Q: A phenylalanine juts from a loop between a strand and a helix in the target, a methyltransferase from Eubacteriales. How should a 66-residue minibinder meet the surface around it?

The target sequence is: MEENSYEKLLNINTTGEELWSDKIAHYHPYQATLYQALDILFEEYSIKESDYIVDFGCGKGRLNFYINYFFKANVVGVEMDERYYHDCLCNKENYLKKHKRSSNKIDFKCCFAQDYEINPLENKFYFFNPFSVQIFRKIIDNILNSVYENERKI

The starting binder is: QSLEEMLETVREVFESMDDENAEERMEEYQEIITRLYESGRFDIVVLEINGDLHILISPKDESDSQ

Predicted complex (target, then binder):
């Protein structure tokens, strides 16, 4: 399936060209993960409907909508750039106009990735060309702490 | 996947960069992946797709999954 066909299916816009008012965002290097790459990735890695995925650095939310649509899984996208976060919210609104059964399973947070508070149910963590090592280590420490706390219910 | 396969995937991404800092960046990712792997608590997937690095990390199921 071609990139444009996925965008139509999901009723979203994760490219720079379809948002005319995004000329300022076009001056920044923005690259969405190709849908072909997502197809390859999720052929290798199984997602269950009961999964809770965190997409660190979600951009305009492409991976979130992909996972929710094809696997009906729970997904939260974390993005620190308020412009991309706004695009995520617009895309979510349009996605849900077409795919209404998914409304309680997809969400976005605007914060630094290392400041995201991991929910004990969140069990899959995605990274695309991870951040700086300092940030990546902090996120990994947060994940380790979440796993440790869940083990120690007493 | 084995730790050796994950580290080789990282190497492949950074070898294609021909960048003076590529080896240092490669070693940083490899160290973090090794630490996660050696903890024994995670399933880790590391893929190279179109020159980009994709990492998925999921905690292993701890309880009896009976």
């Amino acid at each position: 399936m071609e990139e444009n066909s996925y965008e139509k299916l999901l009723n979203i816009n994760t490219t720079g060209e379809e948002l005319w008012s995004d000329k300022i965002a076009h001056y920044h290097p923005y690259q969405a993960t190709l849908y072909q790459a997502l197809d390859i990735l999720f052929e290798e890695y199984s997602i269950k409907e009961s999964d809770y995925i965190v997409d660190f650095g979600c951009g305009k939310g492409r991976l979130n909508f992909y996972i929710n649509y094809f696997f009906k899984a729970n997904v939260v996208g974390v993005e620190m750039d308020e412009r991309y976060y706004h695009d995520c919210l617009c895309n979510k609104e349009n996605y849900l106009k077409k795919h209404k059964r998914s409304s309680n399973k997809i969400d976005f947070k605007c914060c630094f990735a290392q400041d995201y508070e991991i929910n004990p149910l969140e069990n899959k963590f995605y990274f695309f060309n991870p951040f700086s090592v300092q940030i990546f280590r902090k996120i990994i420490d947060n994940i380790l702490n979440s796993v440790y706390e869940n083990e120690r219910k007493i | 996947q084995s730790l050796e396969e994950m580290l080789e995937t990282v190497r492949e991404v950074f070898e294609s960069m021909d960048d003076e800092n590529a080896e240092e960046r490669m070693e940083e990712y490899q160290e973090i992946i090794t630490r996660l792997y050696e903890s024994g608590r995670f399933d880790i997937v590391v893929l190279e797709i179109n020159g980009d690095l994709h990492i998925l990390i999921s905690p292993k199921d701890e309880s009896d999954s009976q």

A: The binder pairs its second strand with that target strand and lays its second helix against that target helix. All structures and outcomes here are computed, not measured: they come from comparing modelled interfaces. Each design alters the template, meaning the best binder so far.

Q: What happens on changing the binder's His54 to Phe?

A: His54, on the second strand, hydrogen-bonds to target Tyr126 and rests against Phe128. The design ranks worse. Phenylalanine keeps the Phe128 contact but has no polar ring atoms, so the lost hydrogen bond is the likely cost.

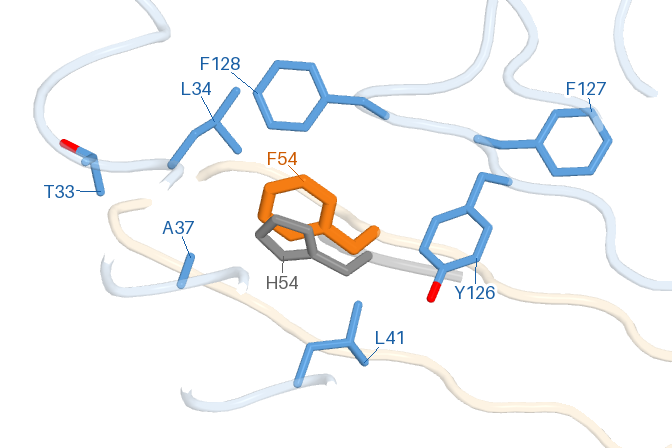
His54 to Phe near Tyr126 and Phe128, with the old side chain gray, the new one orange and target residues blue. In every panel, a dashed line is a polar contact in that particular model; the text follows the consensus of the predictions, so the two can differ.

Q: What about Glu31 to Phe, on the binder's second helix?

A: Glu31 forms a salt bridge with target Arg137. Predicted affinity holds steady. The ring finds no lasting partner, which suggests the bridge contributes little.

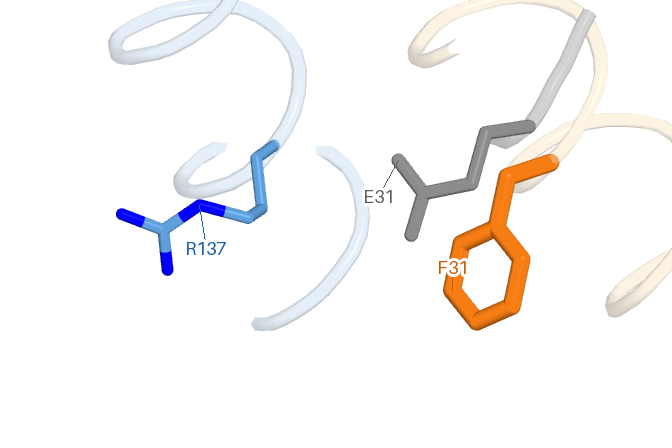
Glu31 to Phe, with target Arg137.

Q: And the binder's Pro59 to Ala?

A: Pro59 ends the second strand, against target Asn123, Phe125 and Val147. This design comes out ahead in the prediction and becomes the template. Alanine touches only Asn123, but forms a backbone hydrogen bond with it. Unlike proline, it has an amide hydrogen to donate, which probably extends the strand pairing.

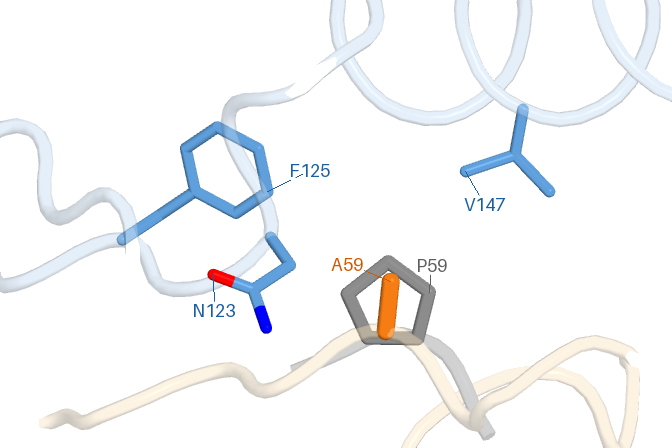
Pro59 to Ala, with target Asn123, Phe125 and Val147.

Q: Next door in the binder, what does Ser58 to Glu do?

A: In this template, Ser58 hydrogen-bonds to target Tyr45 and lies against it and Lys124. The design ranks about the same. Glutamate preserves these contacts, and its charge yields no salt bridge with the lysine.

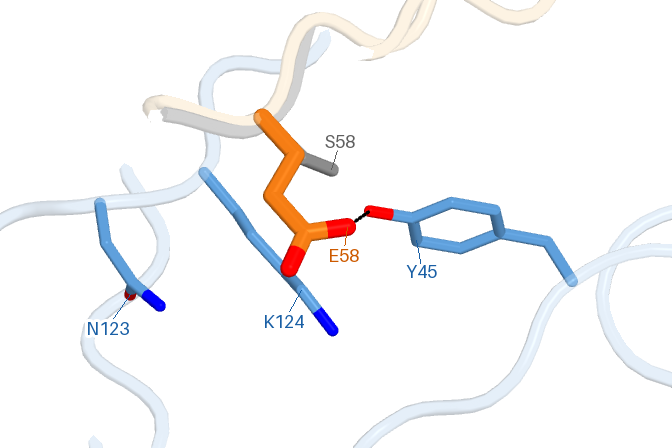
Ser58 to Glu, with target Tyr45 and Lys124.

Q: How does Arg41 to His fare, in a binder loop?

A: Arg41 touches target Val147 and makes a salt bridge with Glu151. By the model, binding is about as likely as before. Histidine keeps Val147 and trades the bridge for contact with Tyr148, perhaps an even exchange.

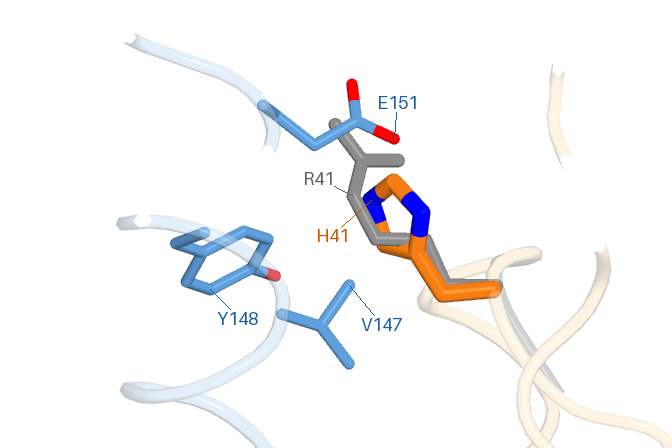
Arg41 to His, with target Val147, Tyr148 and Glu151.

Q: What follows from the binder's Tyr29 to Leu?

A: From the second helix, Tyr29 hydrogen-bonds to the target backbone from Pro130 to Val133 and presses on Pro130, Phe131, Val133 and Phe136. Predicted affinity rises, and this is the new template, carrying Ala59 too. Leucine touches just Val133 and Phe136. Nearby, binder Ile55 shifts from target Phe127 and Phe136 to Pro130. A smaller nonpolar side chain may let this region settle more comfortably, despite the lost hydrogen bonds.

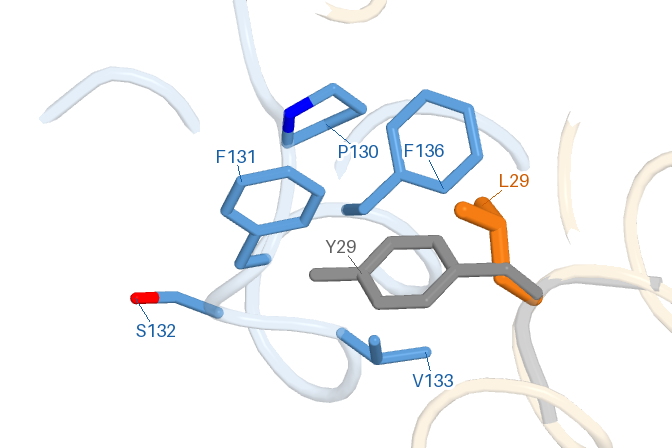
Tyr29 to Leu, with target Pro130, Phe131, Val133 and Phe136.

Q: What of Asp61 to Thr, in the binder's tail?

A: Asp61 has no stable contact with the target. The ranking stays level. Threonine makes none either, so the position seems to lie outside the interface.

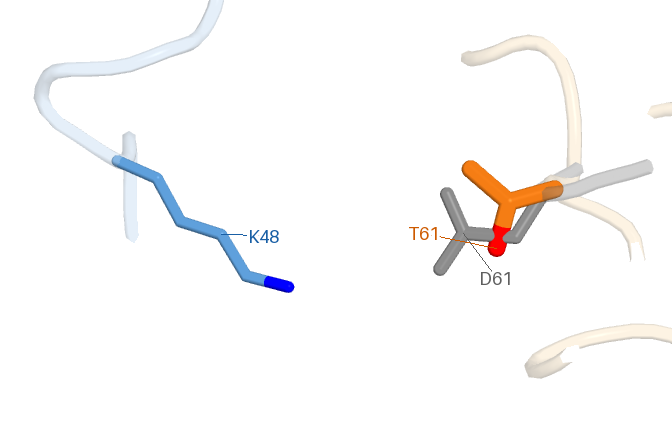
Asp61 to Thr, with target Lys48.

Q: What does the binder's Ser58 to Glu do now that Leu29 is present?

A: Serine still hydrogen-bonds to target Tyr45 and touches Lys124. Again the prediction hardly moves. Glutamate does both jobs, so either polar residue appears to serve.

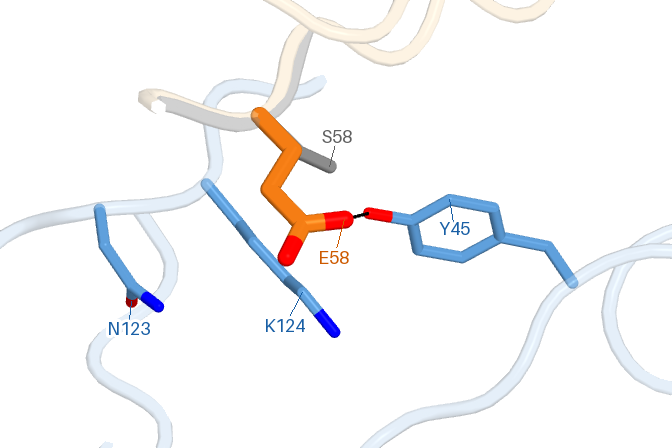
Ser58 to Glu in the Leu29 template, with target Tyr45 and Lys124.

Q: And Arg35 to Lys, on the binder's second helix?

A: Arg35 forms a salt bridge with target Asp141 but sits near the like charge of Arg137. The design comes out even. Lysine retains the bridge, avoids Arg137 and reaches Leu144, suggesting that the repulsion is minor.

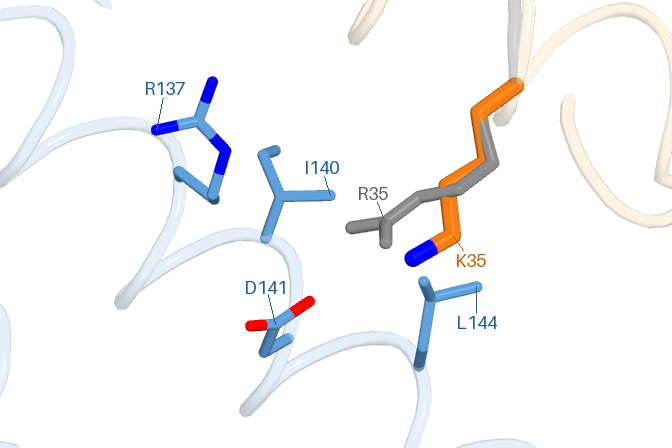
Arg35 to Lys, with target Arg137, Asp141 and Leu144.

Q: Further along that helix, how does Ser39 to Thr do?

A: Ser39 holds no steady contact with the target. Predicted affinity is essentially unchanged. Threonine only grazes target Leu144 and Tyr148, probably too lightly to matter.

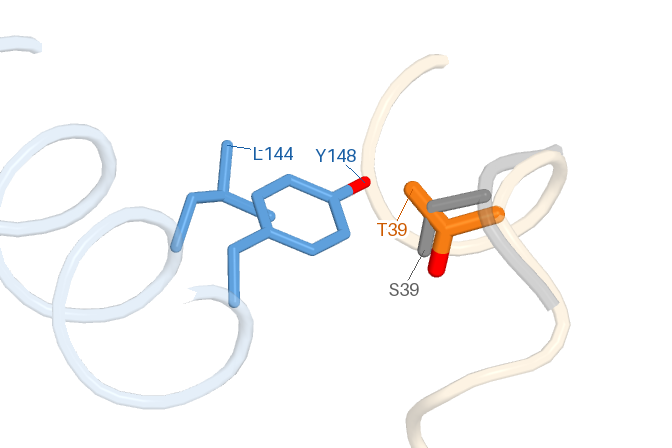
Ser39 to Thr, with target Leu144 and Tyr148.

Q: What about the binder's Met17 to Phe?

A: Met17, in a loop, leans on target Phe131, the jutting phenylalanine. The design ranks alongside the template. The new ring touches the same partner, with no apparent advantage over methionine's flexible nonpolar chain.

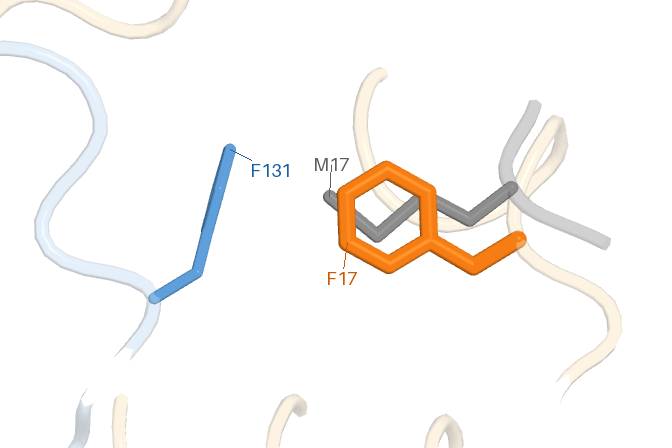
Met17 to Phe, with target Phe131.

Q: What comes of Ile55 to Tyr, in the binder's second strand?

A: Ile55 pairs its backbone with target Phe127 and sits against Pro130. By the model, this design is less likely to bind. Tyrosine keeps both interactions and adds packing on Phe127 and Phe136, but binder Val13, Phe14 and Met17 all lose hold of target Phe131. The bulky ring plausibly pushes that nonpolar cluster apart.

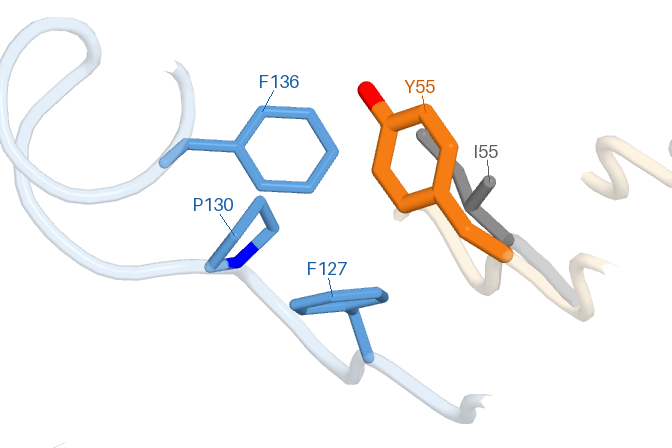
Ile55 to Tyr, with target Phe127, Pro130 and Phe136.

Q: Returning to the binder's helix, what about Glu31 to Asn?

A: Glu31 still has its salt bridge to target Arg137. The ranking is much the same. Asparagine, like phenylalanine, makes no lasting contact, a second sign that this bridge is dispensable.

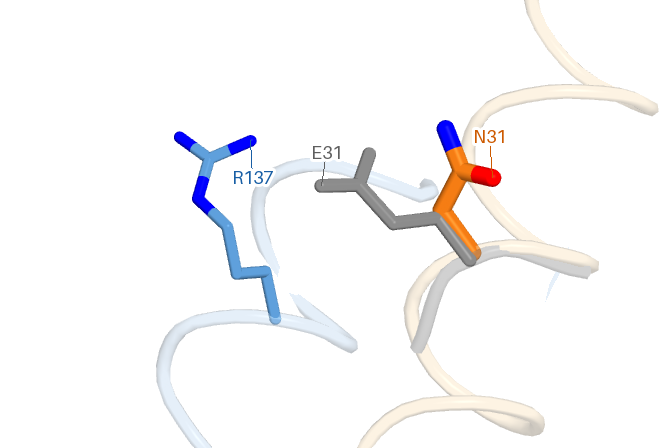
Glu31 to Asn, with target Arg137.

Q: How does Phe42 to Val fare, on the binder's first strand?

A: Phe42 covers target Ile143, Leu144 and Val147. Predicted affinity neither rises nor falls appreciably. Valine merely brushes Leu144 and Val147, and the contacts do not explain why so much packing can be spared.

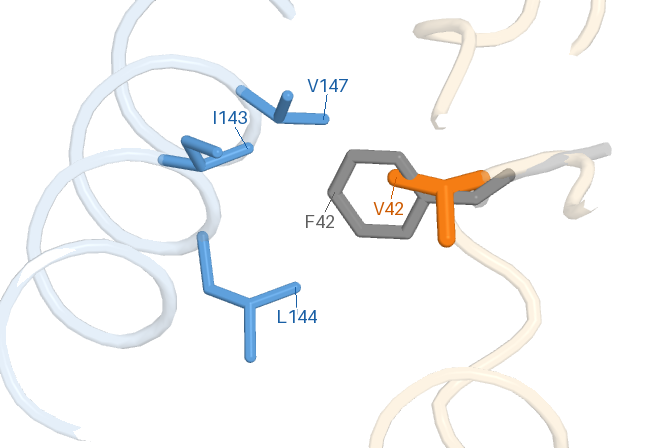
Phe42 to Val, with target Ile143, Leu144 and Val147.

Q: And the binder's Leu53 to Met?

A: Leu53, on the second strand, hydrogen-bonds through its backbone to target Asn129 and touches Phe131. The two designs come out level in the prediction. Methionine keeps all of this, presumably because it is similarly nonpolar and the bonds need only the backbone.

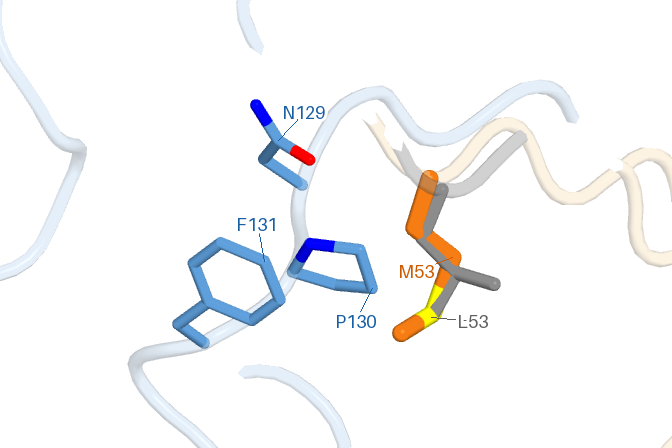
Leu53 to Met, with target Asn129, Pro130 and Phe131.

Q: What does Glu28 to Asp do, on the binder's second helix?

A: Glu28 rests against target Val133. The model finds binding about equally likely. Aspartate still reaches the valine, so the extra length seems unnecessary.

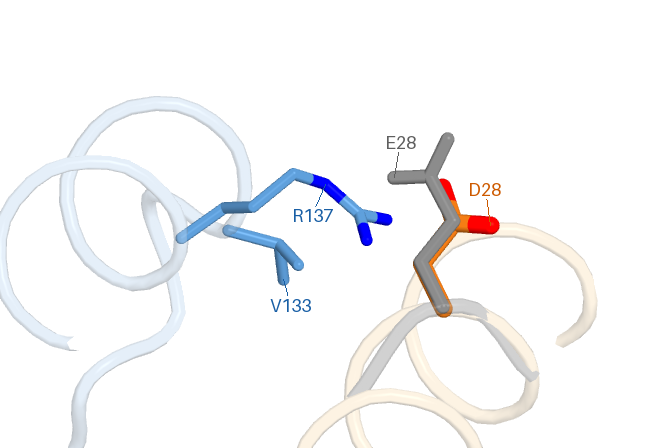
Glu28 to Asp, with target Val133 and Arg137.

Q: What about Leu47 to Tyr, on the binder's first strand?

A: Leu47 lies against target Leu41 and Glu44. The design ranks about the same. Tyrosine meets both, while binder Leu56 picks up target Leu41 and binder Ile57 picks up target Phe125. There seems to be room for a ring here, but no clear reward.

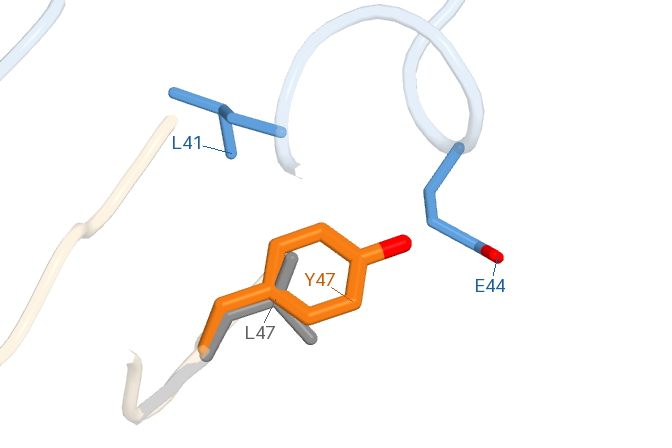
Leu47 to Tyr, with target Leu41 and Glu44.

Q: Which design is best overall?

A: The one carrying Pro59 to Ala and Tyr29 to Leu. It ranks better than the start, and its interface is predicted with confidence.

Its sequence is: QSLEEMLETVREVFESMDDENAEERMEELQEIITRLYESGRFDIVVLEINGDLHILISAKDESDSQ

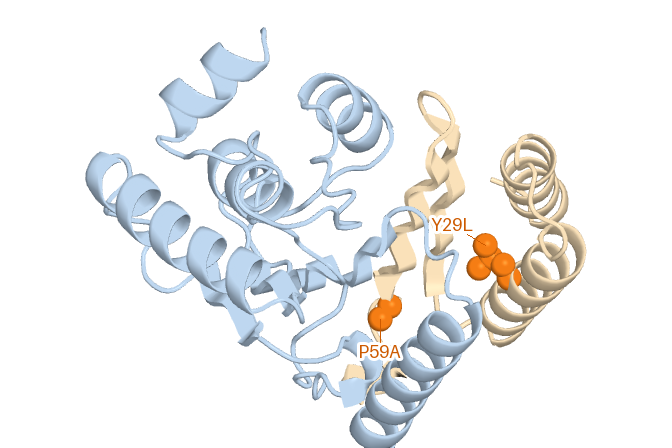
The final complex, target pale blue and binder pale orange, with the side chains at Leu29 and Ala59 as orange spheres.

Q: So what does this target want from a binder?

A: The predictions favor a well-paired strand, with binder positions 53, 55, 57 and 59 bonding to the backbone of target Asn129, Phe127, Phe125 and Asn123. Along it, they prefer alanine to proline at 59, and a hydrogen-bonding histidine to phenylalanine at 54, facing target Tyr126.

They also favor modestly sized nonpolar side chains near the target's loop: leucine at 29 against Val133 and Phe136, and isoleucine at 55 against Pro130, with binder Val13, Phe14 and Met17 gathered around target Phe131. Binder Ile32 and Leu36 cover the target helix around Ile140, though neither is varied here.

The salt bridges from binder positions 31 and 41 look optional, and extra bulk at 17 or 47 brings no predicted gain. What the predictions disfavor is tyrosine at 29 or 55, where it appears to crowd the interface, and giving up hydrogen bonds along the paired strand.